The binder covers a surface of a NUDIX domain-containing protein from the Terrabacteria group, made mostly of loops and neighbouring strands, where aromatic side chains lie among charged ones. The binder is a nanobody (VHH), and residues are numbered sequentially along each chain, not by an antibody scheme. Every structure and change in binding described here was computed, not measured.

Target: MDVTYSTSEGRFNYRVGAVAVDEGQLLVMRDWHCPYLYLPGGKVELHETAEDAVLRELREEMRAEARIVRPLWLSQAFFTEDASGERFHELCLYFLVSLPDSLSASHGETFSCEESGRRNAFFWLPFEQLEREYLYPSFIKSAIFDLPEHLELVSEVE

Starting nanobody: QVKLQQSGGGLVQPGGSLRLSCAASESIADINFVGWYRQAPGNQRELVATINRYSDSDYADSVKGRFTISRDNAKNTVYLQMNNLEPGDTAVYYCNLLRVRSARSFYEYWGQGTQVTVSS

The two are predicted to dock like this:
Amino acid sequence: MDVTYSTSEGRFNYRVGAVAVDEGQLLVMRDWHCPYLYLPGGKVELHETAEDAVLRELREEMRAEARIVRPLWLSQAFFTEDASGERFHELCLYFLVSLPDSLSASHGETFSCEESGRRNAFFWLPFEQLEREYLYPSFIKSAIFDLPEHLELVSEVE
Amino acid sequence: QVKLQQSGGGLVQPGGSLRLSCAASESIADINFVGWYRQAPGNQRELVATINRYSDSDYADSVKGRFTISRDNAKNTVYLQMNNLEPGDTAVYYCNLLRVRSARSFYEYWGQGTQVTVSS
């Protein structure tokens, strides 16, 4: 059961995100119905650690047996979804992860999976191309060049 | 406000081709995402082709290899080239343009729809 909560005043989500880097490239995901790119990840489940959640999401979405290197950020994000008018309050823990060599950037593969009736594509995006994309979280575009050694708090207010 | 005018549909025999056009009333250079959707009677509207502002495109499995999406920013027009048409491609086709407004929101624009009919 996902740690998500809906009220008349908005929705709370608890999420995780994975930062995977290889040869100056960032692993990203695209839902083909919209213009945004995202980091791989998803919602944390009840009684699940964030570490277990990010590893589970990578296994489910990419069939990847990843390893946690370290936590990077706790992000708190506040935004409104246009289509529904719903106000969102999200907490997201981001982890630096390493992927198996079979998924390295040198293989150049794009792959997809279906999740909840939606198709997502995963691919490696060179750091020099991040600025041209609508990549969420947007702070990754600058932060990727100086990843923290210890967990940092980030606030994203819209 | 962007207004979209569609053209290029009609009746065609199986194996035939059609080119759909979607002309915008304003510049589309800053449009982040273009989609062509189709809706057959009694079905939900489905996305069949997408192209971003950098001309990266993607397709539904049912049309891959037969359909080609393109955009011409100089003419403020987006296109869907449909080759080797099948009766199952019969639908009303809609162009859809998205302009990013903020990190998680966009303005959405729809064309009026164009009927495509594939019959023997």

Each round made one or more swaps in the best design so far, called the template.

## Round 1: R101K

R101K exchanged one positive CDR3 side chain for another. The starting design had no reliable pose, so Arg101 had no assignable partners. What followed for predicted binding was enhancement, and the variant became the template. Lys101 lay against target Asp82 and formed a salt bridge with it. Arginine carries the same charge, so lysine's smaller tip may simply have fitted better.

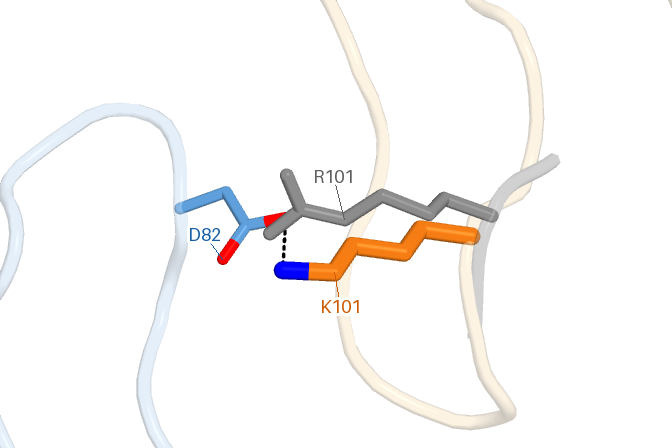
R101K beside target Asp82, with the old side chain gray, the new one orange and target residues blue. These views use one predicted model apiece and draw its polar contacts as dashes; a bond that most other predictions lack is treated as absent in the text.

## Round 2: L98W+Y107A

In CDR3, Leu98 rested on target Pro35, while Tyr107 grazed target Asp82. The L98W+Y107A swaps compromised predicted affinity and were dropped. The variant could not be placed with confidence, leaving no contacts to interpret. Tryptophan may have been too bulky beside the proline, but either swap could have been responsible.

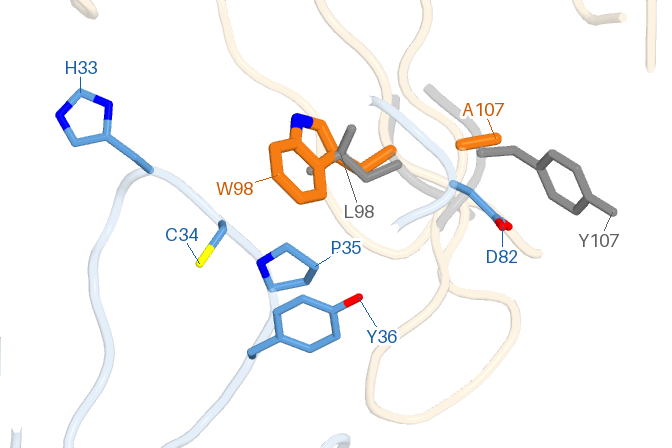
L98W+Y107A with target His33, Cys34, Pro35, Tyr36 and Asp82.

## Round 3: F33L+F106Y

Phe33 in CDR1 covered target His33, Cys34 and Pro35, and Phe106 in CDR3 lay on target Pro35 and Tyr36. F33L+F106Y, compared with the template, was predicted to enhance affinity, and both swaps were kept.

Leu33 still met target Cys34 and Pro35. Tyr106 retained the ring's packing and added a hydrogen bond from its backbone to target Asp82, while binder Asn32 and Arg53 lost contacts with target Tyr134. The binder may have settled differently on the Pro35 loop, though neither swap can be credited alone.

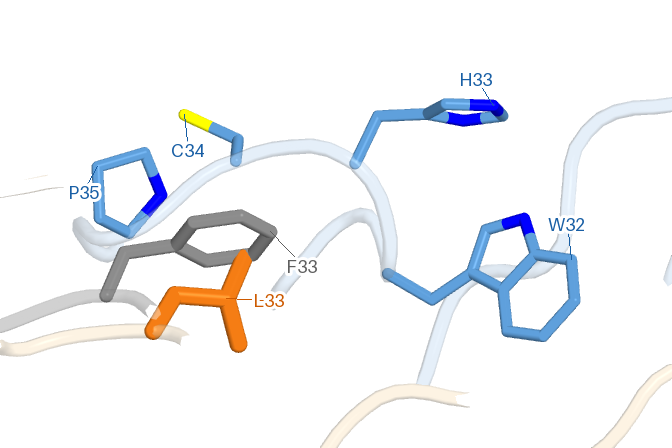
F33L with target Trp32, His33, Cys34 and Pro35.

## Round 4: Y54R+A103F

Tyr54 in CDR2 only brushed target Arg132 and Glu133, and Ala103 in CDR3 scarcely reached target Tyr136. Here Y54R+A103F raised predicted binding, and the pair entered the template.

Arg54 formed a salt bridge with target Glu133, and Phe103 nestled against target Phe79, Tyr136 and Glu158. Binder Asn32 also gained contact with target Pro35 and Tyr134. Either swap could have helped, since one put a positive charge by an acid and the other put a ring among aromatic neighbours.

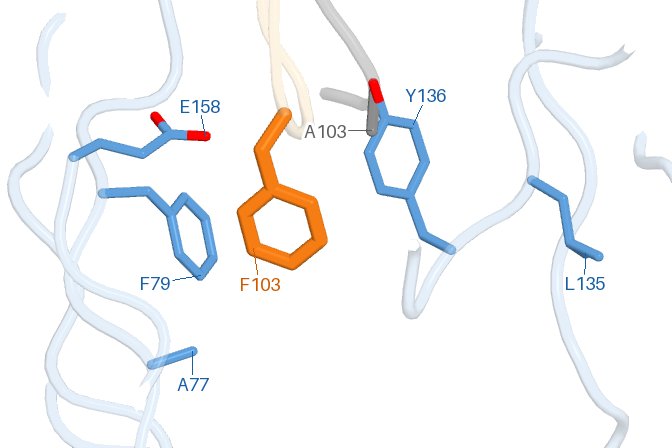
A103F with target Ala77, Phe79, Leu135, Tyr136 and Glu158.

## Round 5: L98K

The binder was changed by L98K, at the CDR3 leucine lying on target Pro35. The result was a predicted gain in binding, and Lys98 was carried forward. It kept the proline contact and added a hydrogen bond to the backbone of target His33. Lysine probably suited the spot because its slender hydrocarbon stem can pack while its amine reaches a backbone carbonyl.

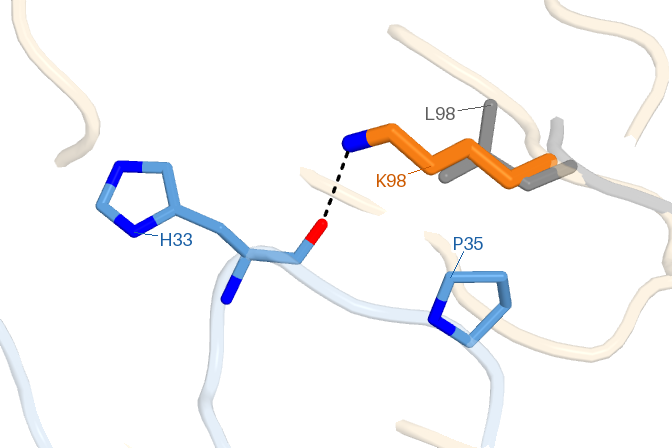
L98K with target His33 and Pro35.

## Round 6: R54D

Arg54 in CDR2 leaned on target Phe123 and paired with target Glu133. The R54D swap compromised predicted affinity, so arginine stayed.

Asp54 found no stable partner. Binder Asp56 and Asp58 lost their salt bridges to target Arg30, with Asp58 turning to target Arg119, and binder Tyr37 picked up target His33. Placing an acid near the target's glutamate probably turned attraction into repulsion and unsettled CDR2.

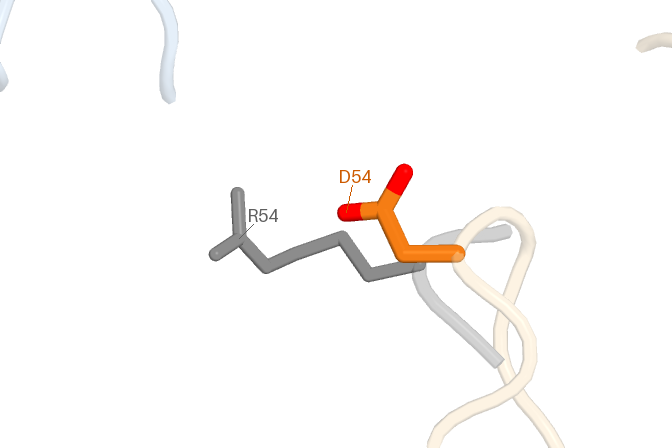
R54D, with the old binder laid onto the new pose and no target residue close enough to draw.

## Round 7: R104F

Arg104 in CDR3 lay against target Tyr36 and Phe79 and bridged to target Glu90, but sat near the like charge of target Arg15. R104F was predicted to leave affinity about where it was, and the template did not change.

Phe104 contacted target Tyr38, Phe79 and Tyr136, and its backbone hydrogen-bonded to target Tyr36 and Asp82. These gains may have been offset by losing the salt bridge, the hydrogen bond from binder Lys98 and some packing by binder Phe103.

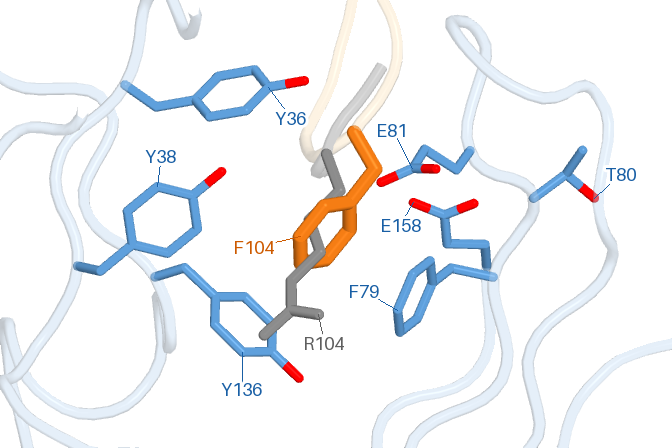
R104F with nearby target residues, including Tyr36, Tyr38, Phe79 and Tyr136.

## Round 8: Y106K

Tyr106 in CDR3 sat on target Pro35. Here Y106K sharply lowered predicted binding and was discarded. Lys106 still touched the proline, while binder Asp58 switched from target Arg30 to Arg119. Aromatic faces pack well against proline, and a flexible charged chain was probably a poor substitute, although the contacts alone do not explain so large a loss.

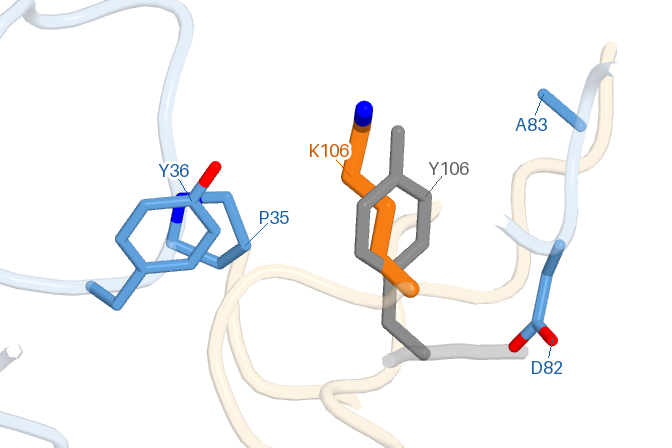
Y106K with target Pro35, Tyr36, Asp82 and Ala83.

## Round 9: R54W+D58F+K98H

R54W+D58F+K98H put rings in place of charged side chains. In CDR2, Arg54 had engaged target Phe123 and Glu133, and Asp58 target Arg30 and Trp32. In CDR3, Lys98 had held target His33 and Pro35. What followed was a severe predicted impairment of binding, and the template stood.

No dependable pose emerged. Removing the CDR2 salt bridges along with lysine's hydrogen bond is a plausible cause, but the swaps' shares cannot be separated.

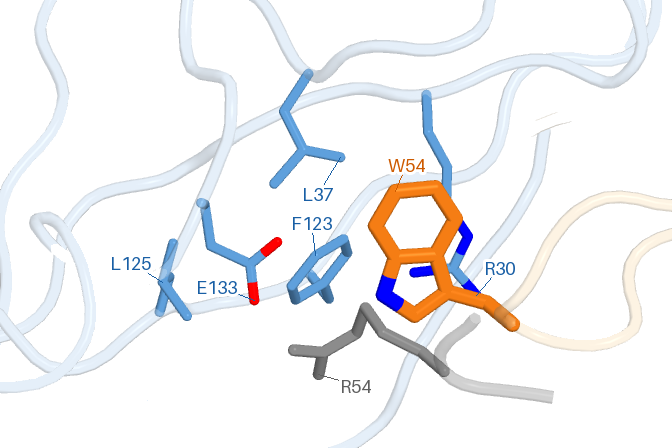
R54W with target Arg30, Leu37, Phe123, Leu125 and Glu133.

## Round 10: K101Q+Y106H

Within CDR3, Lys101 paired with target Asp82 and Tyr106 covered target Pro35. The K101Q+Y106H swaps badly compromised predicted affinity, and neither was kept.

Gln101 hardly reached the aspartate, while His106 stayed on the proline. In CDR2, Thr50 left target Trp32 and Asp56 left target Arg30. The lost charge at binder position 101 and the smaller, more polar ring at 106 may both have contributed.

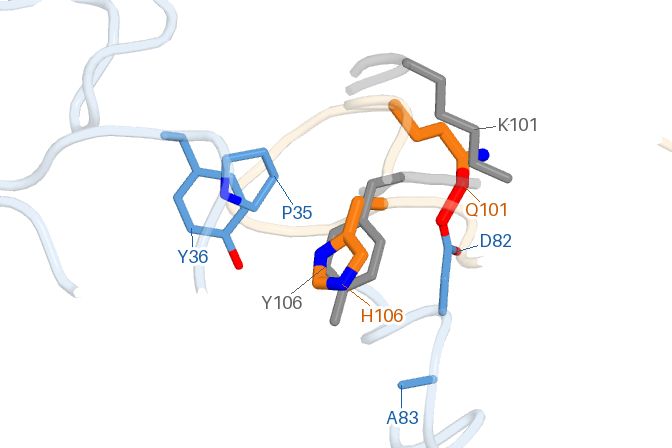
K101Q+Y106H with target Pro35, Tyr36, Asp82 and Ala83.

## Round 11: K101H

K101H replaced only the CDR3 lysine that formed the salt bridge with target Asp82. Compared with the template, it was predicted to reduce affinity, and lysine remained.

His101 made a hydrogen bond to the aspartate, and binder Asp56 and Asp58 parted from target Arg30. Histidine is shorter than lysine and mostly neutral, so it was probably a weaker partner for the acid.

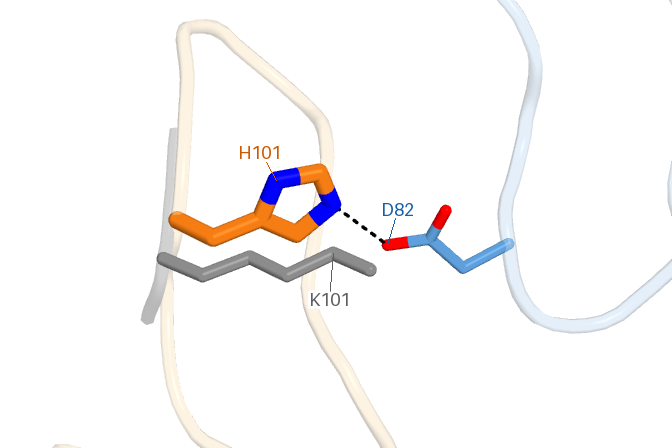
K101H with target Asp82.

## Round 12: L33G

Leu33 in CDR1 lay across target His33, Cys34 and Pro35. Here L33G kept predicted binding roughly steady, and the template retained leucine.

Gly33 made only glancing contact with the proline, and binder Thr50 and Asp56 lost target Trp32 and Arg30, respectively. New hydrogen bonds may have compensated, running from binder Asn32 and Arg53 to the target's backbone and from binder Tyr37 to target His33.

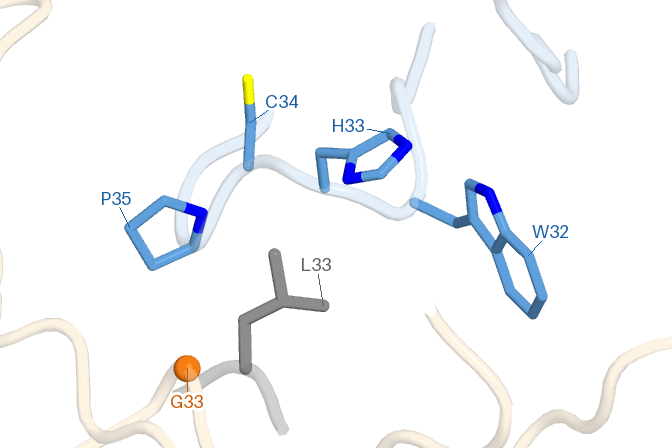
L33G with target Trp32, His33, Cys34 and Pro35.

## Round 13: D56F

The binder was changed by D56F, at a CDR2 aspartate that lay against target Arg30 in a salt bridge. The predicted consequence was weaker binding, and the swap was dropped. Phe56 made no lasting target contact, binder Asp58 also lost its bridge to target Arg30, and binder Phe103 slipped off target Phe79. The arginine apparently favored an acidic neighbour over a hydrophobic ring.

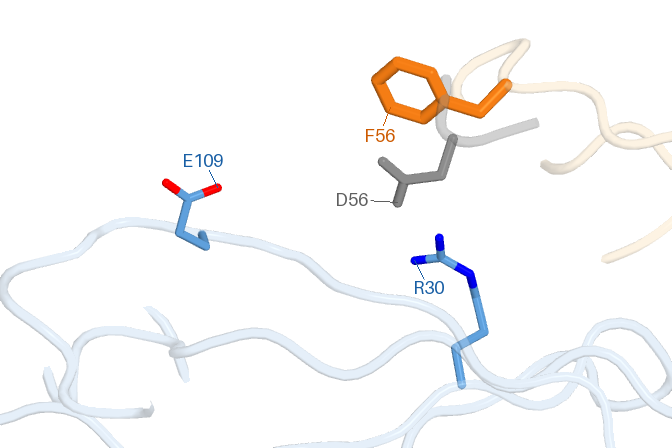
D56F with target Arg30 and Glu109.

## Round 14: L33V

The template's Leu33 still spanned target His33, Cys34 and Pro35 from CDR1. The L33V swap greatly compromised predicted affinity and was rejected.

Val33 kept only the proline contact, and binder Asp56 and Asp58 let go of target Arg30. Smaller size cannot be the whole reason, because glycine was tolerated. Valine branches next to the backbone and may have distorted the loop, but the contacts do not establish this.

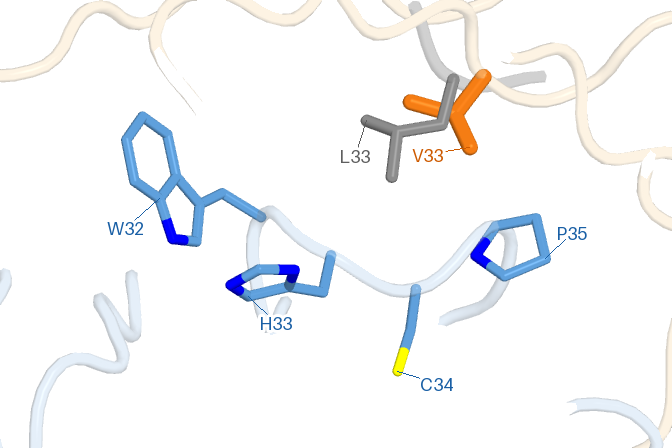
L33V with target Trp32, His33, Cys34 and Pro35.

## Round 15: V100A

Val100 in CDR3 touched target Pro35, Tyr36 and Tyr134. V100A, compared with the template, was predicted to enhance affinity, and it was adopted.

Ala100 kept only target Tyr134. However, the backbones of binder Phe103 and Ser105 now hydrogen-bonded to that tyrosine, and Ser105 also bonded to the backbone of target Thr80. Trimming the side chain probably gave the rest of CDR3 room to settle.

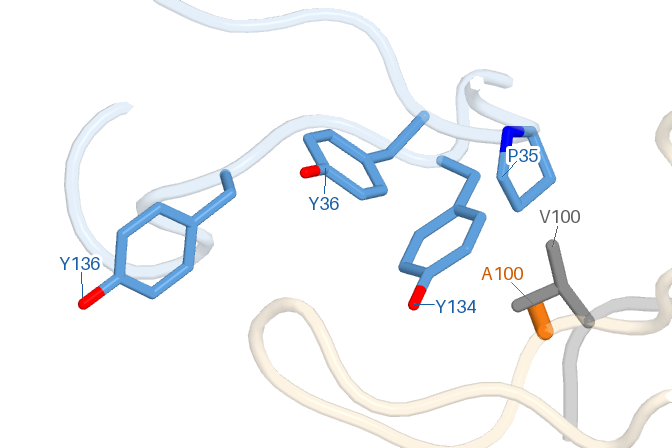
V100A with target Pro35, Tyr36, Tyr134 and Tyr136.

## Round 16: S102G+Y107L+E108T

In CDR3, Ser102 hydrogen-bonded to target Glu158, while Tyr107 and Glu108 skimmed target Asp82 and Ala83, respectively. Here S102G+Y107L+E108T raised predicted binding and gave the new template.

Gly102 and Leu107 touched the target only lightly, and the backbone of Thr108 bonded to target Asp82. The backbone of binder Phe103 traded target Tyr134 for Glu158. Binder Arg104 gained hydrogen bonds to target Tyr36 and Tyr134 and moved clear of target Arg15, while binder Lys101 lost its salt bridge. Glycine's flexibility may have allowed this rearrangement, but no swap was tested alone.

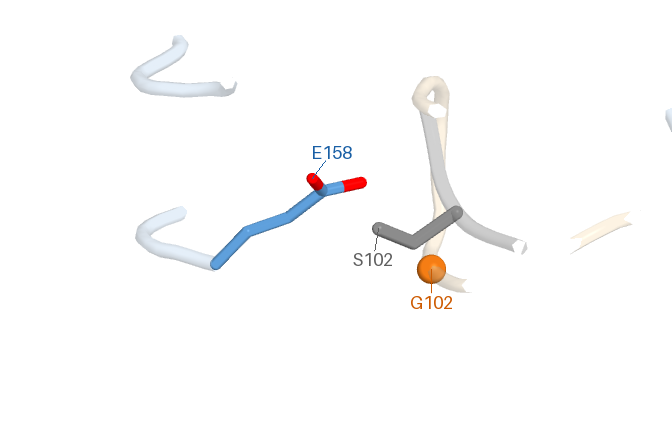
S102G with target Glu158.

## Round 17: A100N+S105T+Y106N

CDR3 was changed by A100N+S105T+Y106N. Ala100 had rested on target Tyr134, Ser105 had hydrogen-bonded to target Tyr134 and Glu158, and Tyr106 had lain against target Pro35, Tyr36 and Tyr134. What followed was a large predicted loss of binding, and the swaps were discarded.

The binder took a different pose. Asn100 bonded to target Leu135 and Lys141 and Asn106 to target Ser138, while Thr105 had no consistent partner. The new polar contacts probably could not replace the aromatic packing and serine's hydrogen bonds, though no single swap can be blamed.

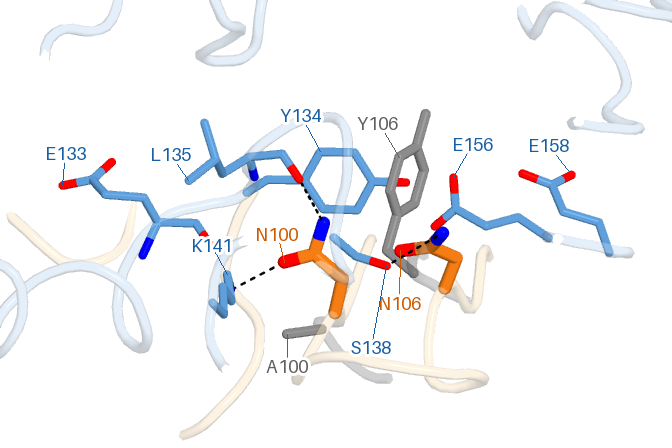
A100N+Y106N, with the old binder laid onto the new pose, among target residues including Tyr134, Leu135, Ser138 and Lys141.

## The best design

The template from round 16 was the best overall, with a confidently modelled interface and far better predicted binding than the start. It carried F33L+Y54R+L98K+V100A+R101K+S102G+A103F+F106Y+Y107L+E108T.

Final nanobody: QVKLQQSGGGLVQPGGSLRLSCAASESIADINLVGWYRQAPGNQRELVATINRRSDSDYADSVKGRFTISRDNAKNTVYLQMNNLEPGDTAVYYCNLKRAKGFRSYLTYWGQGTQVTVSS

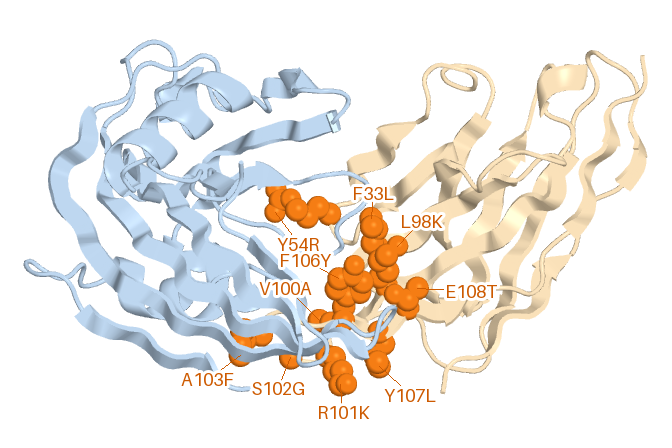
The whole final complex, with the target pale blue, the binder pale orange and side chains that differ from the start as orange spheres.

## What this target wants

The predictions favored a CDR3 that laid rings on the target's aromatic and proline surface, with Phe103 against target Phe79 and Tyr136, and Tyr106 against target Pro35, Tyr36 and Tyr134. Between them, Arg104 and Ser105 hydrogen-bonded to target Tyr134 and Glu158, although phenylalanine was tolerated at 104. A small residue was favored at binder position 100, and possibly at 102. Lysine was preferred at 98, beside target Pro35, and at 101, though the latter's salt bridge did not persist.

In CDR2, the predictions favored complementary charges, with Arg54 facing target Glu133 and both Asp56 and Asp58 facing target Arg30. Binder Leu47 and Thr50 covered target Trp32, and binder Asp61 paired with target Arg119, but these positions were never varied. CDR1 position 33 accepted leucine or glycine.

The predictions argued against an acid at binder position 54, phenylalanine at 56, histidine at 101 and valine at 33. Every variant that replaced binder Tyr106, whether alone or alongside other swaps, was predicted to bind far worse.